# Fitting a nanobody to a greasy patch with an acidic rim

How do you cover an oily surface that is surrounded by charge? This site, on a CdiI immunity protein domain-containing protein from Alcaligenaceae, sets hydrophobic helix faces beside a loop rich in acidic residues. A binder must accommodate both, and burying a charge without a partner is costly.

Target sequence: MTTSYEDFVSALEYLVAIEPDPKAYDDDMDEYDRIMAPFEADIDKAHATIRAFGQQIAPQGLEHMQDVLQQLLAQQTDQKSVSIMRSKINWHWDGCGEWLG

Starting nanobody: QVQLQESGGGLVQAGGSLRLSCAASGRTSDIKIIGWFRQAPGKEREFVAAILVKLGTPKYVDSVKGRFTISRDNSKNTVYLEMNSLKPEDTAVYYCGALVFYIDPYGKPKRKVYWGQGTQVTVSS

A model of the two together, with the target as the first chain:
């Protein structure tokens, strides 16, 4: 199964749209879980897509992975989006080729 | 900081249609997810449909796909649920719900779910 760059970007955009600011805290976890439950499978798929893309491009070397990251981030105009995307990429690409989170 | 007001419920025969509205007011720019849940007597509140606001992408529970359509009017802060081919099993109180990020009085970012008071939908056979 091949993951396109467009699939990778869409997965990151989805997580930016649905996941909270990393600094945010819940006052009522039960209500949050209730509203988020319908999206859990889509969230899991987005995480898997980011990981799969990293594994797919890793054989092309660290410089290529860094170029892909820079291309993605150059398209972003929002600092919250950049922060979330960096975090997800570092988490999922950890252990892919020479990527050092 | 967000108020939700549902309208459009009522009594309809099976096979009929209704359109629900949810008007959002307050700090509506902070809404991440907005949509519809329903609760039949003696049952848990269950998901029906929602929009992920930033992307505009709808999500539906399988039992309503092809029959219900959720949409959002960006200019009016209103979410609609067009319900077609209604079945007695759709009978419930329908609640508008929204996931909102806010800053609490102490300056900390928080997440909260807001609910409307609900609107009754009754589908007779």
């Amino acid at each position: 199964m091949t993951t396109s760059y467009e699939d990778f970007v869409s997965a990151l955009e989805y997580l930016v749209a649905i996941e909270p600011d990393p600094k945010a805290y819940d006052d009522d976890m039960d209500e949050y879980d209730r509203i988020m439950a319908p999206f859990e499978a889509d969230i899991d798929k987005a995480h898997a897509t980011i990981r799969a893309f990293g594994q797919q491009i890793a054989p092309q070397g660290l410089e290529h992975m860094q170029d892909v990251l820079q291309q993605l981030l150059a398209q972003q105009t929002d600092q919250k989006s950049v922060s979330i995307m960096r975090s997800k990429i570092n988490w999922h690409w950890d252990g892919c080729g020479e990527w050092l989170g | 900081q967000v108020q939700l007001q549902e309208s459009g419920g009522g009594l309809v025969q099976a096979g009929g249609s209704l359109r629900l509205s949810c008007a959002a007011s307050g700090r509506t720019s902070d809404i991440k997810i907005i949509g519809w849940f329903r609760q039949a007597p003696g049952k848990e509140r269950e998901f029906v449909a929602a929009i992920l606001v930033k992307l505009g992408t709808p999500k539906y529970v399988d039992s309503v796909k092809g029959r219900f359509t959720i949409s959002r009017d960006n200019s009016k802060n209103t979410v609609y649920l067009e319900m077609n081919s209604l079945k007695p099993e759709d009978t419930a109180v329908y609640y508008c719900g929204a996931l909102v990020f806010y800053i609490d009085p102490y300056g900390k970012p928080k997440r909260k779910v807001y609910w409307g008071q609900g609107t009754q939908v009754t589908v007779s056979s």

All structures and binding outcomes here are computational estimates, and none has been measured. Numbering is sequential along each chain, not an antibody scheme. A script makes each variant from the best design so far, and edits carry forward only if predicted binding improves.

## 1. K110R/R111K

In the binder's CDR3 loop, K110 touches target Y25 and forms a salt bridge with D27. Binder R111 pairs with target D26, hydrogen-bonds to Y32 and the Y25 backbone, and touches P20 and A24.

The binder with K110R/R111K is predicted to outbind the starting design, and both edits are kept. R110 preserves its predecessor's contacts. K111 loses the salt bridge and the hydrogen bond to target Y32, but adds a backbone bond with D27. The swap may seat the loop better while keeping its positive charge.

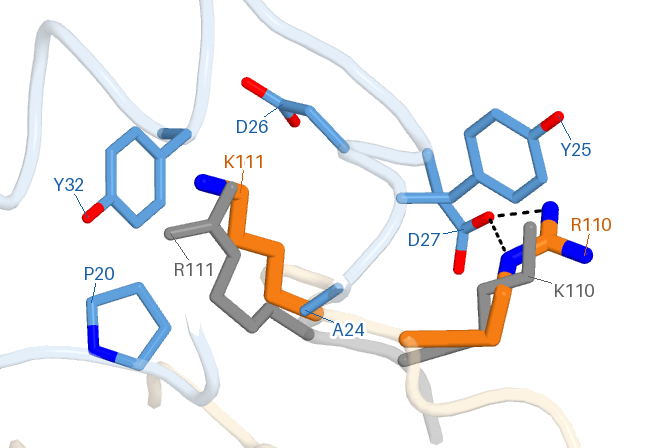
K110R/R111K near target Y25, D26, D27 and Y32, with old side chains gray, new ones orange and target residues blue. Throughout, dashed lines are the polar contacts of just the one model drawn; the text counts only contacts that most of the models share.

## 2. A98P/L99K

In CDR3, A98 grazes target I35, while L99 rests against target Y32, I35 and M36.

Predicted affinity falls far below that of the best design so far, and no reliable bound structure emerges. Proline may distort the loop, or lysine may bring charge into a hydrophobic patch.

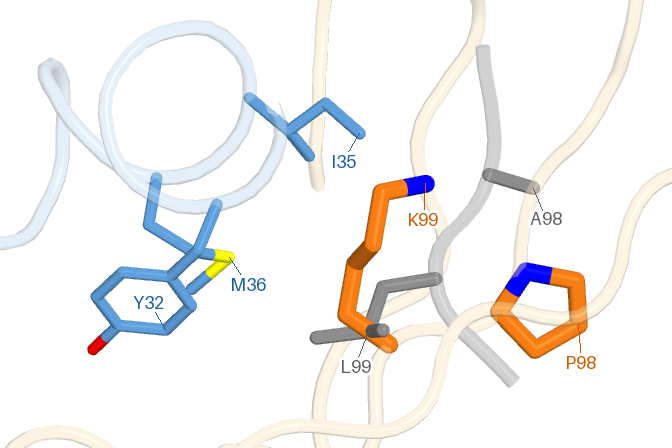
A98P/L99K beside target Y32, I35 and M36.

## 3. L99R

Arginine replaces the same leucine, against target Y32, I35 and M36.

Next to the best design so far, this variant is expected to bind worse. R99 keeps those neighbors, adding a salt bridge to target E19 and a hydrogen bond to the I18 backbone. These bonds probably fail to repay the cost of stripping water from the charge.

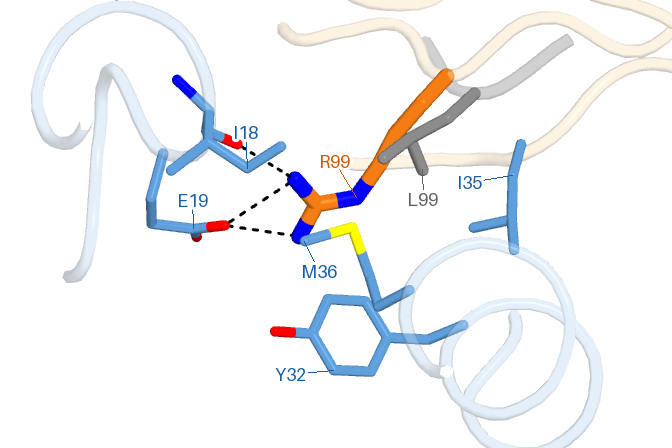
L99R with target I18, E19, Y32, I35 and M36.

## 4. L52D

The binder's L52, in CDR2, nestles against target Y14, A17 and I18.

The L52D form is predicted to grip far less tightly. Aspartate only skims target Y14, I18 and F39, and binder L55 loses target A17. A short, charged side chain seems poorly suited to this nonpolar surface.

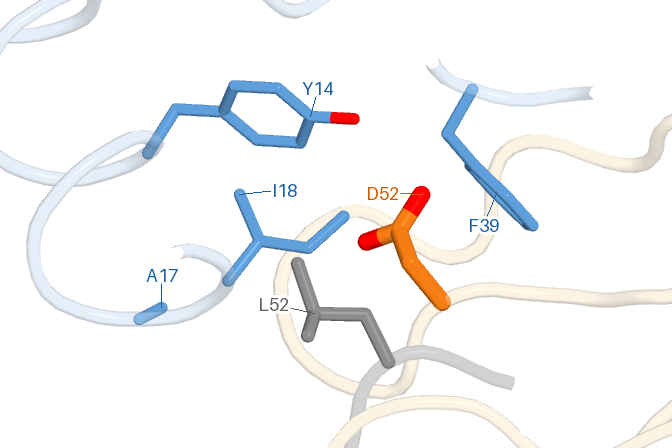
L52D facing target Y14, A17, I18 and F39.

## 5. I33F

In CDR1, I33 contacts target I18 and F39.

With I33F, the modelled interaction is about as strong as before, so isoleucine stays. The ring also reaches target I35 and M36, but binder L99 loses target I35 and binder L52 loses target A17. Gains and losses may cancel.

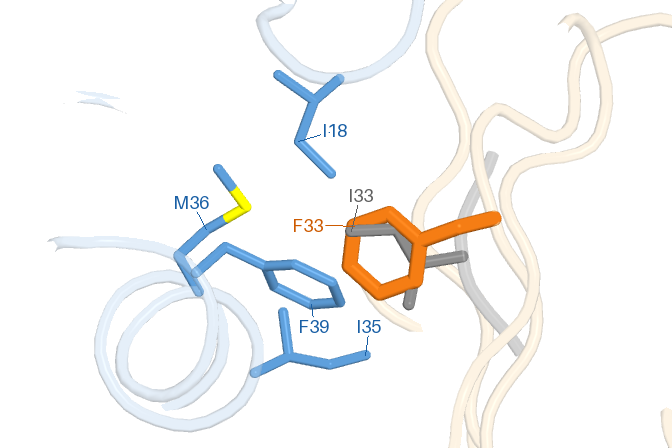
I33F among target I18, I35, M36 and F39.

## 6. K54S/P105S

K54 in CDR2 leans on target A17, while P105 in CDR3 has no lasting target contact.

The binder with both serines is predicted to outbind the best design so far and takes its place. S54 only brushes target A17, and S105 makes no steady contact. Elsewhere, binder F101 gains target D21 and A24, and binder K32 gains target P20. The loops may settle differently, but neither edit can be credited alone.

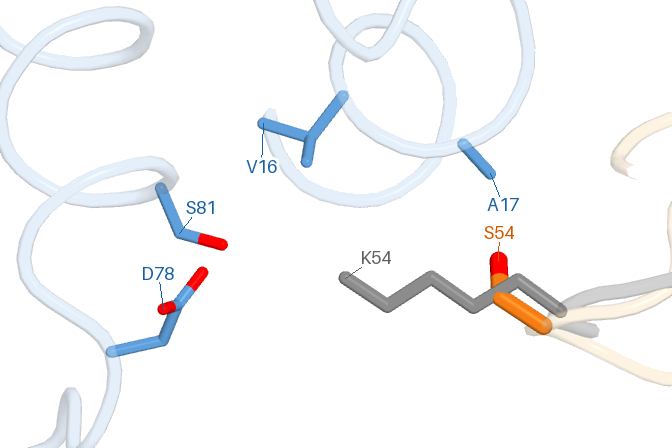
K54S near target V16, A17, D78 and S81.

## 7. L52N/K111S

Binder L52 covers target Y14, A17 and I18. Binder K111 now forms a salt bridge with target E19, touches A24, D26 and Y32, and bonds to the Y25 backbone.

Computed affinity is far lower, and the binder cannot be placed with confidence. Giving up a hydrophobic contact and a charge pair together may weaken two parts of the interface.

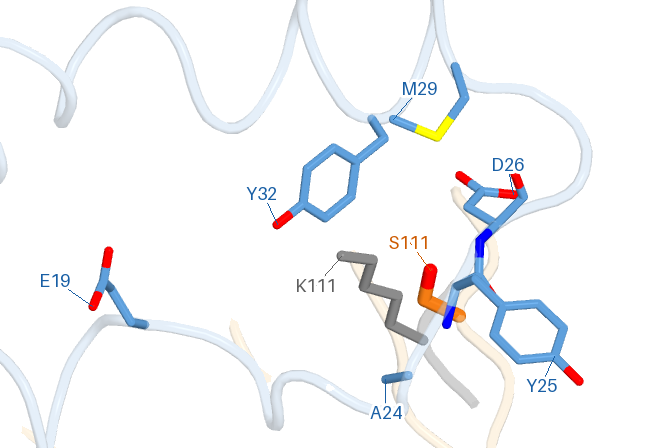
K111S near target E19, A24, Y25, D26 and Y32.

## 8. F101H

F101 in CDR3 lies across the target loop at E19, P20, D21 and A24.

Compared with the best design so far, F101H is predicted to bind worse. Histidine retains only target P20, which binder K32 no longer touches. The smaller, more polar ring probably covers the loop less well.

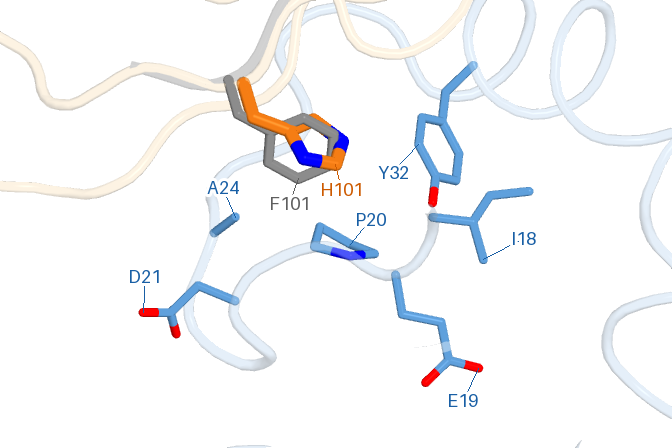
F101H beside target E19, P20, D21 and A24.

## 9. L52R

Arginine replaces the CDR2 leucine that meets target Y14, A17 and I18.

This form is expected to grip much less tightly, and its bound position is uncertain. Both charges fare badly here, suggesting that the patch prefers a nonpolar partner.

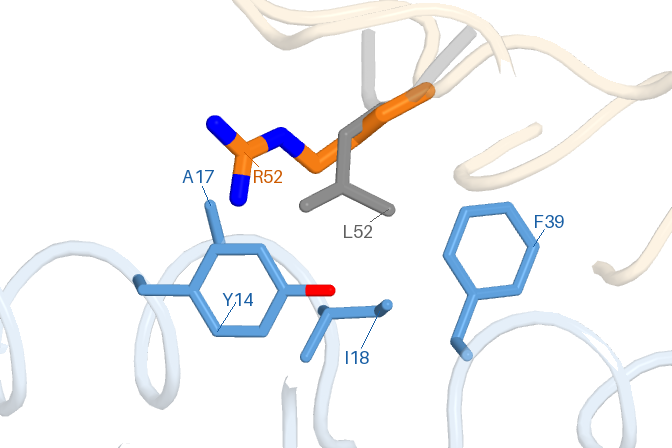
L52R facing target Y14, A17, I18 and F39.

## 10. F101R

Arginine replaces the CDR3 ring spanning target E19, P20, D21 and A24.

The edit undermines the predicted interaction. R101 touches only target P20 and forms no salt bridge with the nearby acids. Broad, nonpolar coverage appears more useful here than opposite charge.

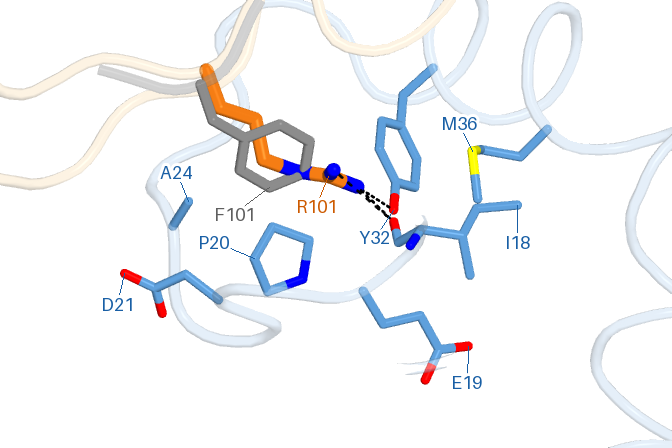
F101R beside target E19, P20, D21 and A24.

## 11. L52G

Glycine removes the binder side chain that rests on target Y14, A17 and I18.

The binder with L52G is predicted to underperform the best design so far. Only glancing contacts with target I18 and F39 remain. The loss is smaller than with aspartate or arginine, so a gap probably costs less than a charge.

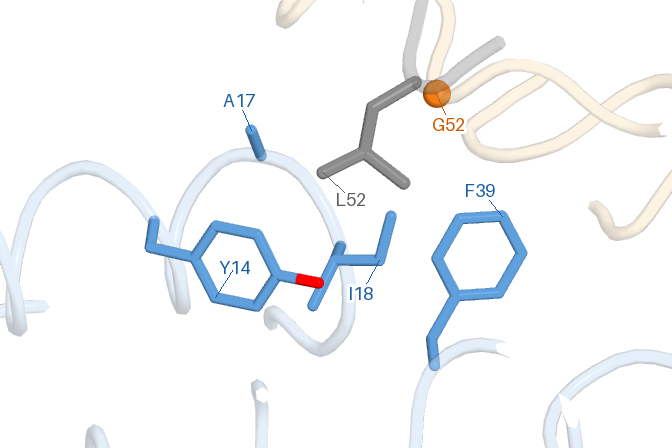
L52G facing target Y14, A17, I18 and F39.

## 12. L52N

Asparagine, similar in size but polar, replaces the leucine against target Y14, A17 and I18.

This variant's computed affinity is lower. N52 hydrogen-bonds to the target's A17 backbone, apparently too little to replace the lost packing. L52N/K111S falls further on the same background, which implies that K111S carries its own cost.

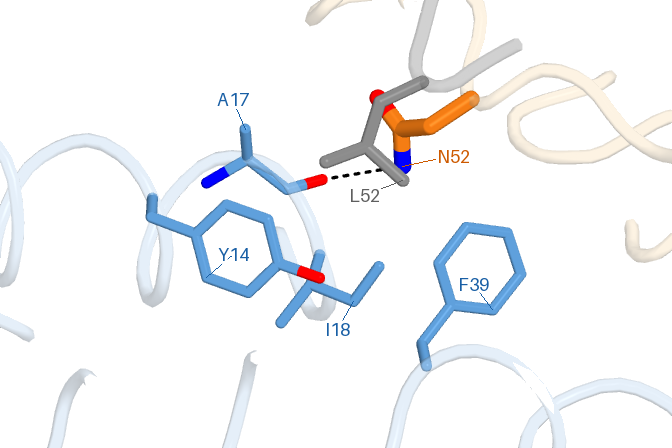
L52N facing target Y14, A17, I18 and F39.

## 13. L99F/I103K

In CDR3, L99 sits against target Y32 and I35, and I103 just reaches target D21.

Next to the best design so far, this variant is modelled to bind far worse. F99 keeps both neighbors and adds target M36, while K103 has no stable contact. These contacts do not explain the drop, though crowding by the ring is possible.

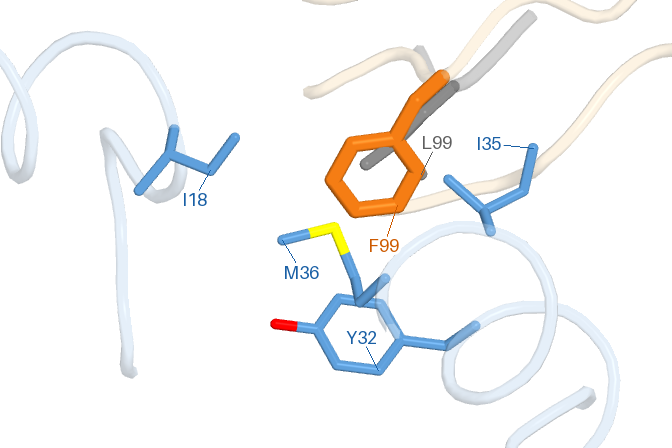
L99F among target I18, Y32, I35 and M36.

## 14. I103K/R110M

Binder I103 grazes target D21, while binder R110 lies against target Y25 and hydrogen-bonds to its backbone.

This form is predicted to grip about as tightly and is not adopted. K103 makes no steady contact, M110 still touches target Y25, and binder K108 joins it there. Charge at binder position 110 seems dispensable, and L99F becomes the likelier cause of the previous loss.

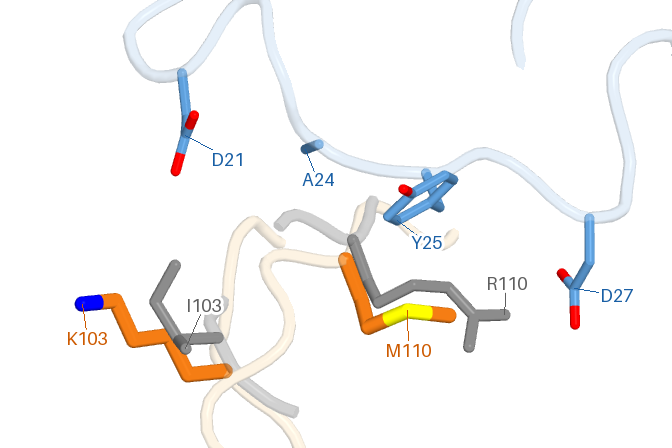
I103K/R110M near target D21, A24, Y25 and D27.

## 15. I33V/P109W

Binder I33 contacts target I18, I35 and F39. P109 in CDR3 meets target D21, K23 and A24 and bonds to the Y25 backbone.

Together, the edits sharply undermine the computed interaction. V33 loses target I18. W109 keeps the backbone bond but trades target K23 for K80, and binder F101 loses target D21 and A24. Thinner packing, a loop displaced by tryptophan, or both could be responsible.

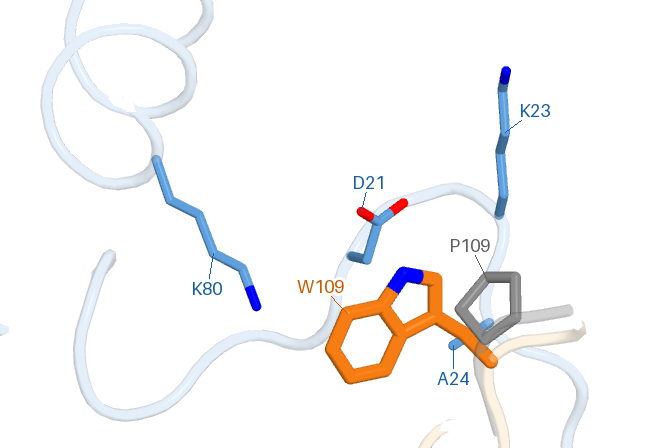
P109W near target D21, K23, A24 and K80.

## 16. K32W/K59V

K32 in CDR1 touches target P20. K59 in CDR2 rests on target F39 and forms a salt bridge with D42.

This binder is expected to underperform the best design so far. W32 adds a hydrogen bond to the target's I18 backbone, while V59 touches target P38 and F39 but cannot pair with D42. The missing salt bridge is a plausible cause, though neither edit is tested alone.

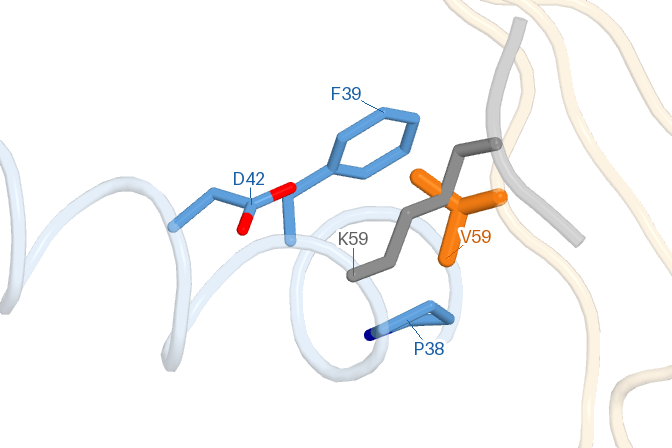
K59V beside target P38, F39 and D42.

## 17. K32V

Valine replaces the CDR1 lysine that touches target P20.

Predicted affinity is higher, making this the best design so far. V32 keeps target P20 and adds I18. A compact, nonpolar side chain probably extends the hydrophobic contact without a charge to bury.

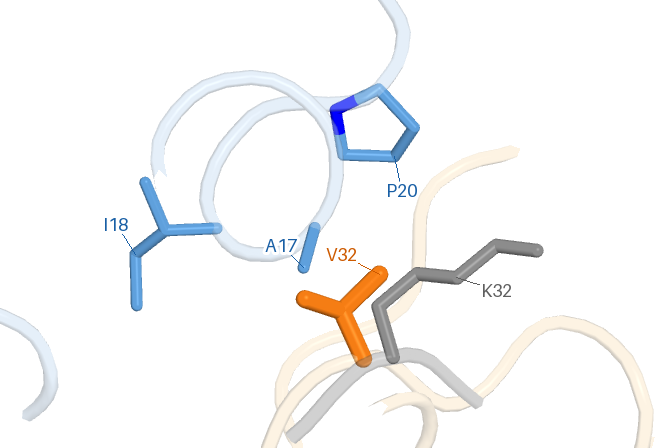
K32V beside target A17, I18 and P20.

## 18. L52I/K111G

Binder L52 covers target Y14, A17 and I18. Binder K111 pairs with target E19 and lies along A24, Y25, D26 and Y32.

Against the best design so far, this variant is predicted to bind worse. I52 keeps leucine's contacts and adds target F39. G111 makes only a backbone bond to target A24, and binder P109 loses its bond to target Y25. Removing the lysine looks the likelier cause, although the edits are not separated.

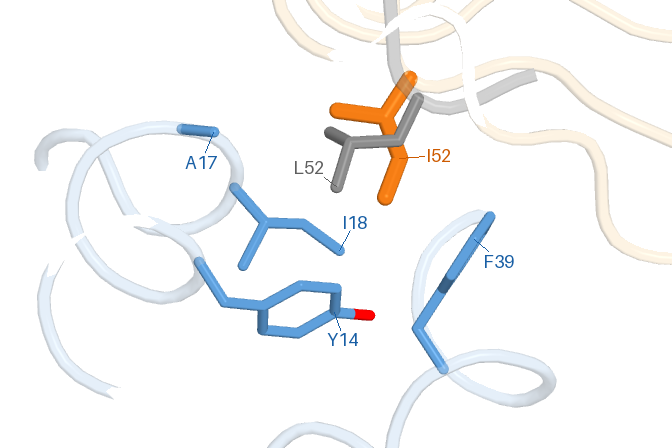
L52I facing target Y14, A17, I18 and F39.

## What this target wants

The best design overall carries K32V/K54S/P105S/K110R/R111K. It is predicted to bind far better than the start, with a confidently modelled interface.

Final sequence: QVQLQESGGGLVQAGGSLRLSCAASGRTSDIVIIGWFRQAPGKEREFVAAILVSLGTPKYVDSVKGRFTISRDNSKNTVYLEMNSLKPEDTAVYYCGALVFYIDSYGKPRKKVYWGQGTQVTVSS

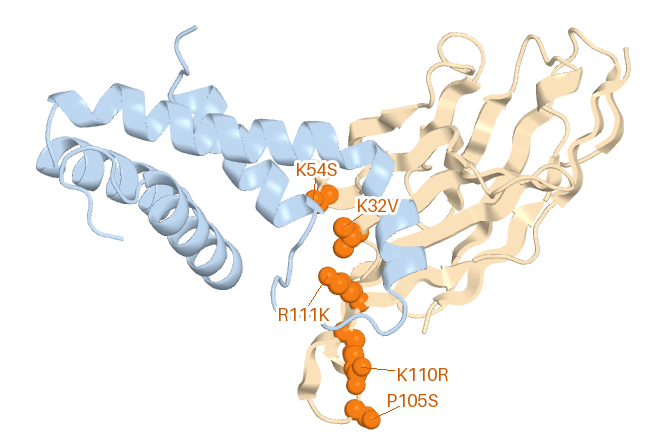
The final complex, with the target pale blue, the binder pale orange and side chains that differ from the start as orange spheres.

Over the target's helices, the predictions favor medium-sized hydrophobic side chains: binder L52 against target Y14, A17 and I18, and binder L99 against target Y32 and I35. Nearby, binder position 32 prefers valine to lysine, and 33 accepts isoleucine or phenylalanine. Framework residues F37, F47 and W115 also contact the target but are untested.

Along the target's acidic loop, the predictions favor binder F101 for coverage, K111 for pairing with target E19, and backbone bonds from P109 and K111 to target Y25. Binder position 110 appears more tolerant. At the other edge, binder K59 seems worth keeping opposite target D42.

The models argue against charge at binder positions 52 and 99, a polar residue or a gap at 52, and histidine or arginine at 101. Less certainly, they disfavor large rings at 99 and 109 and a shortened side chain at 111. They favor preserving the hydrophobic fit first, since a new polar bond at 52 or 99 does not make up for replacing leucine.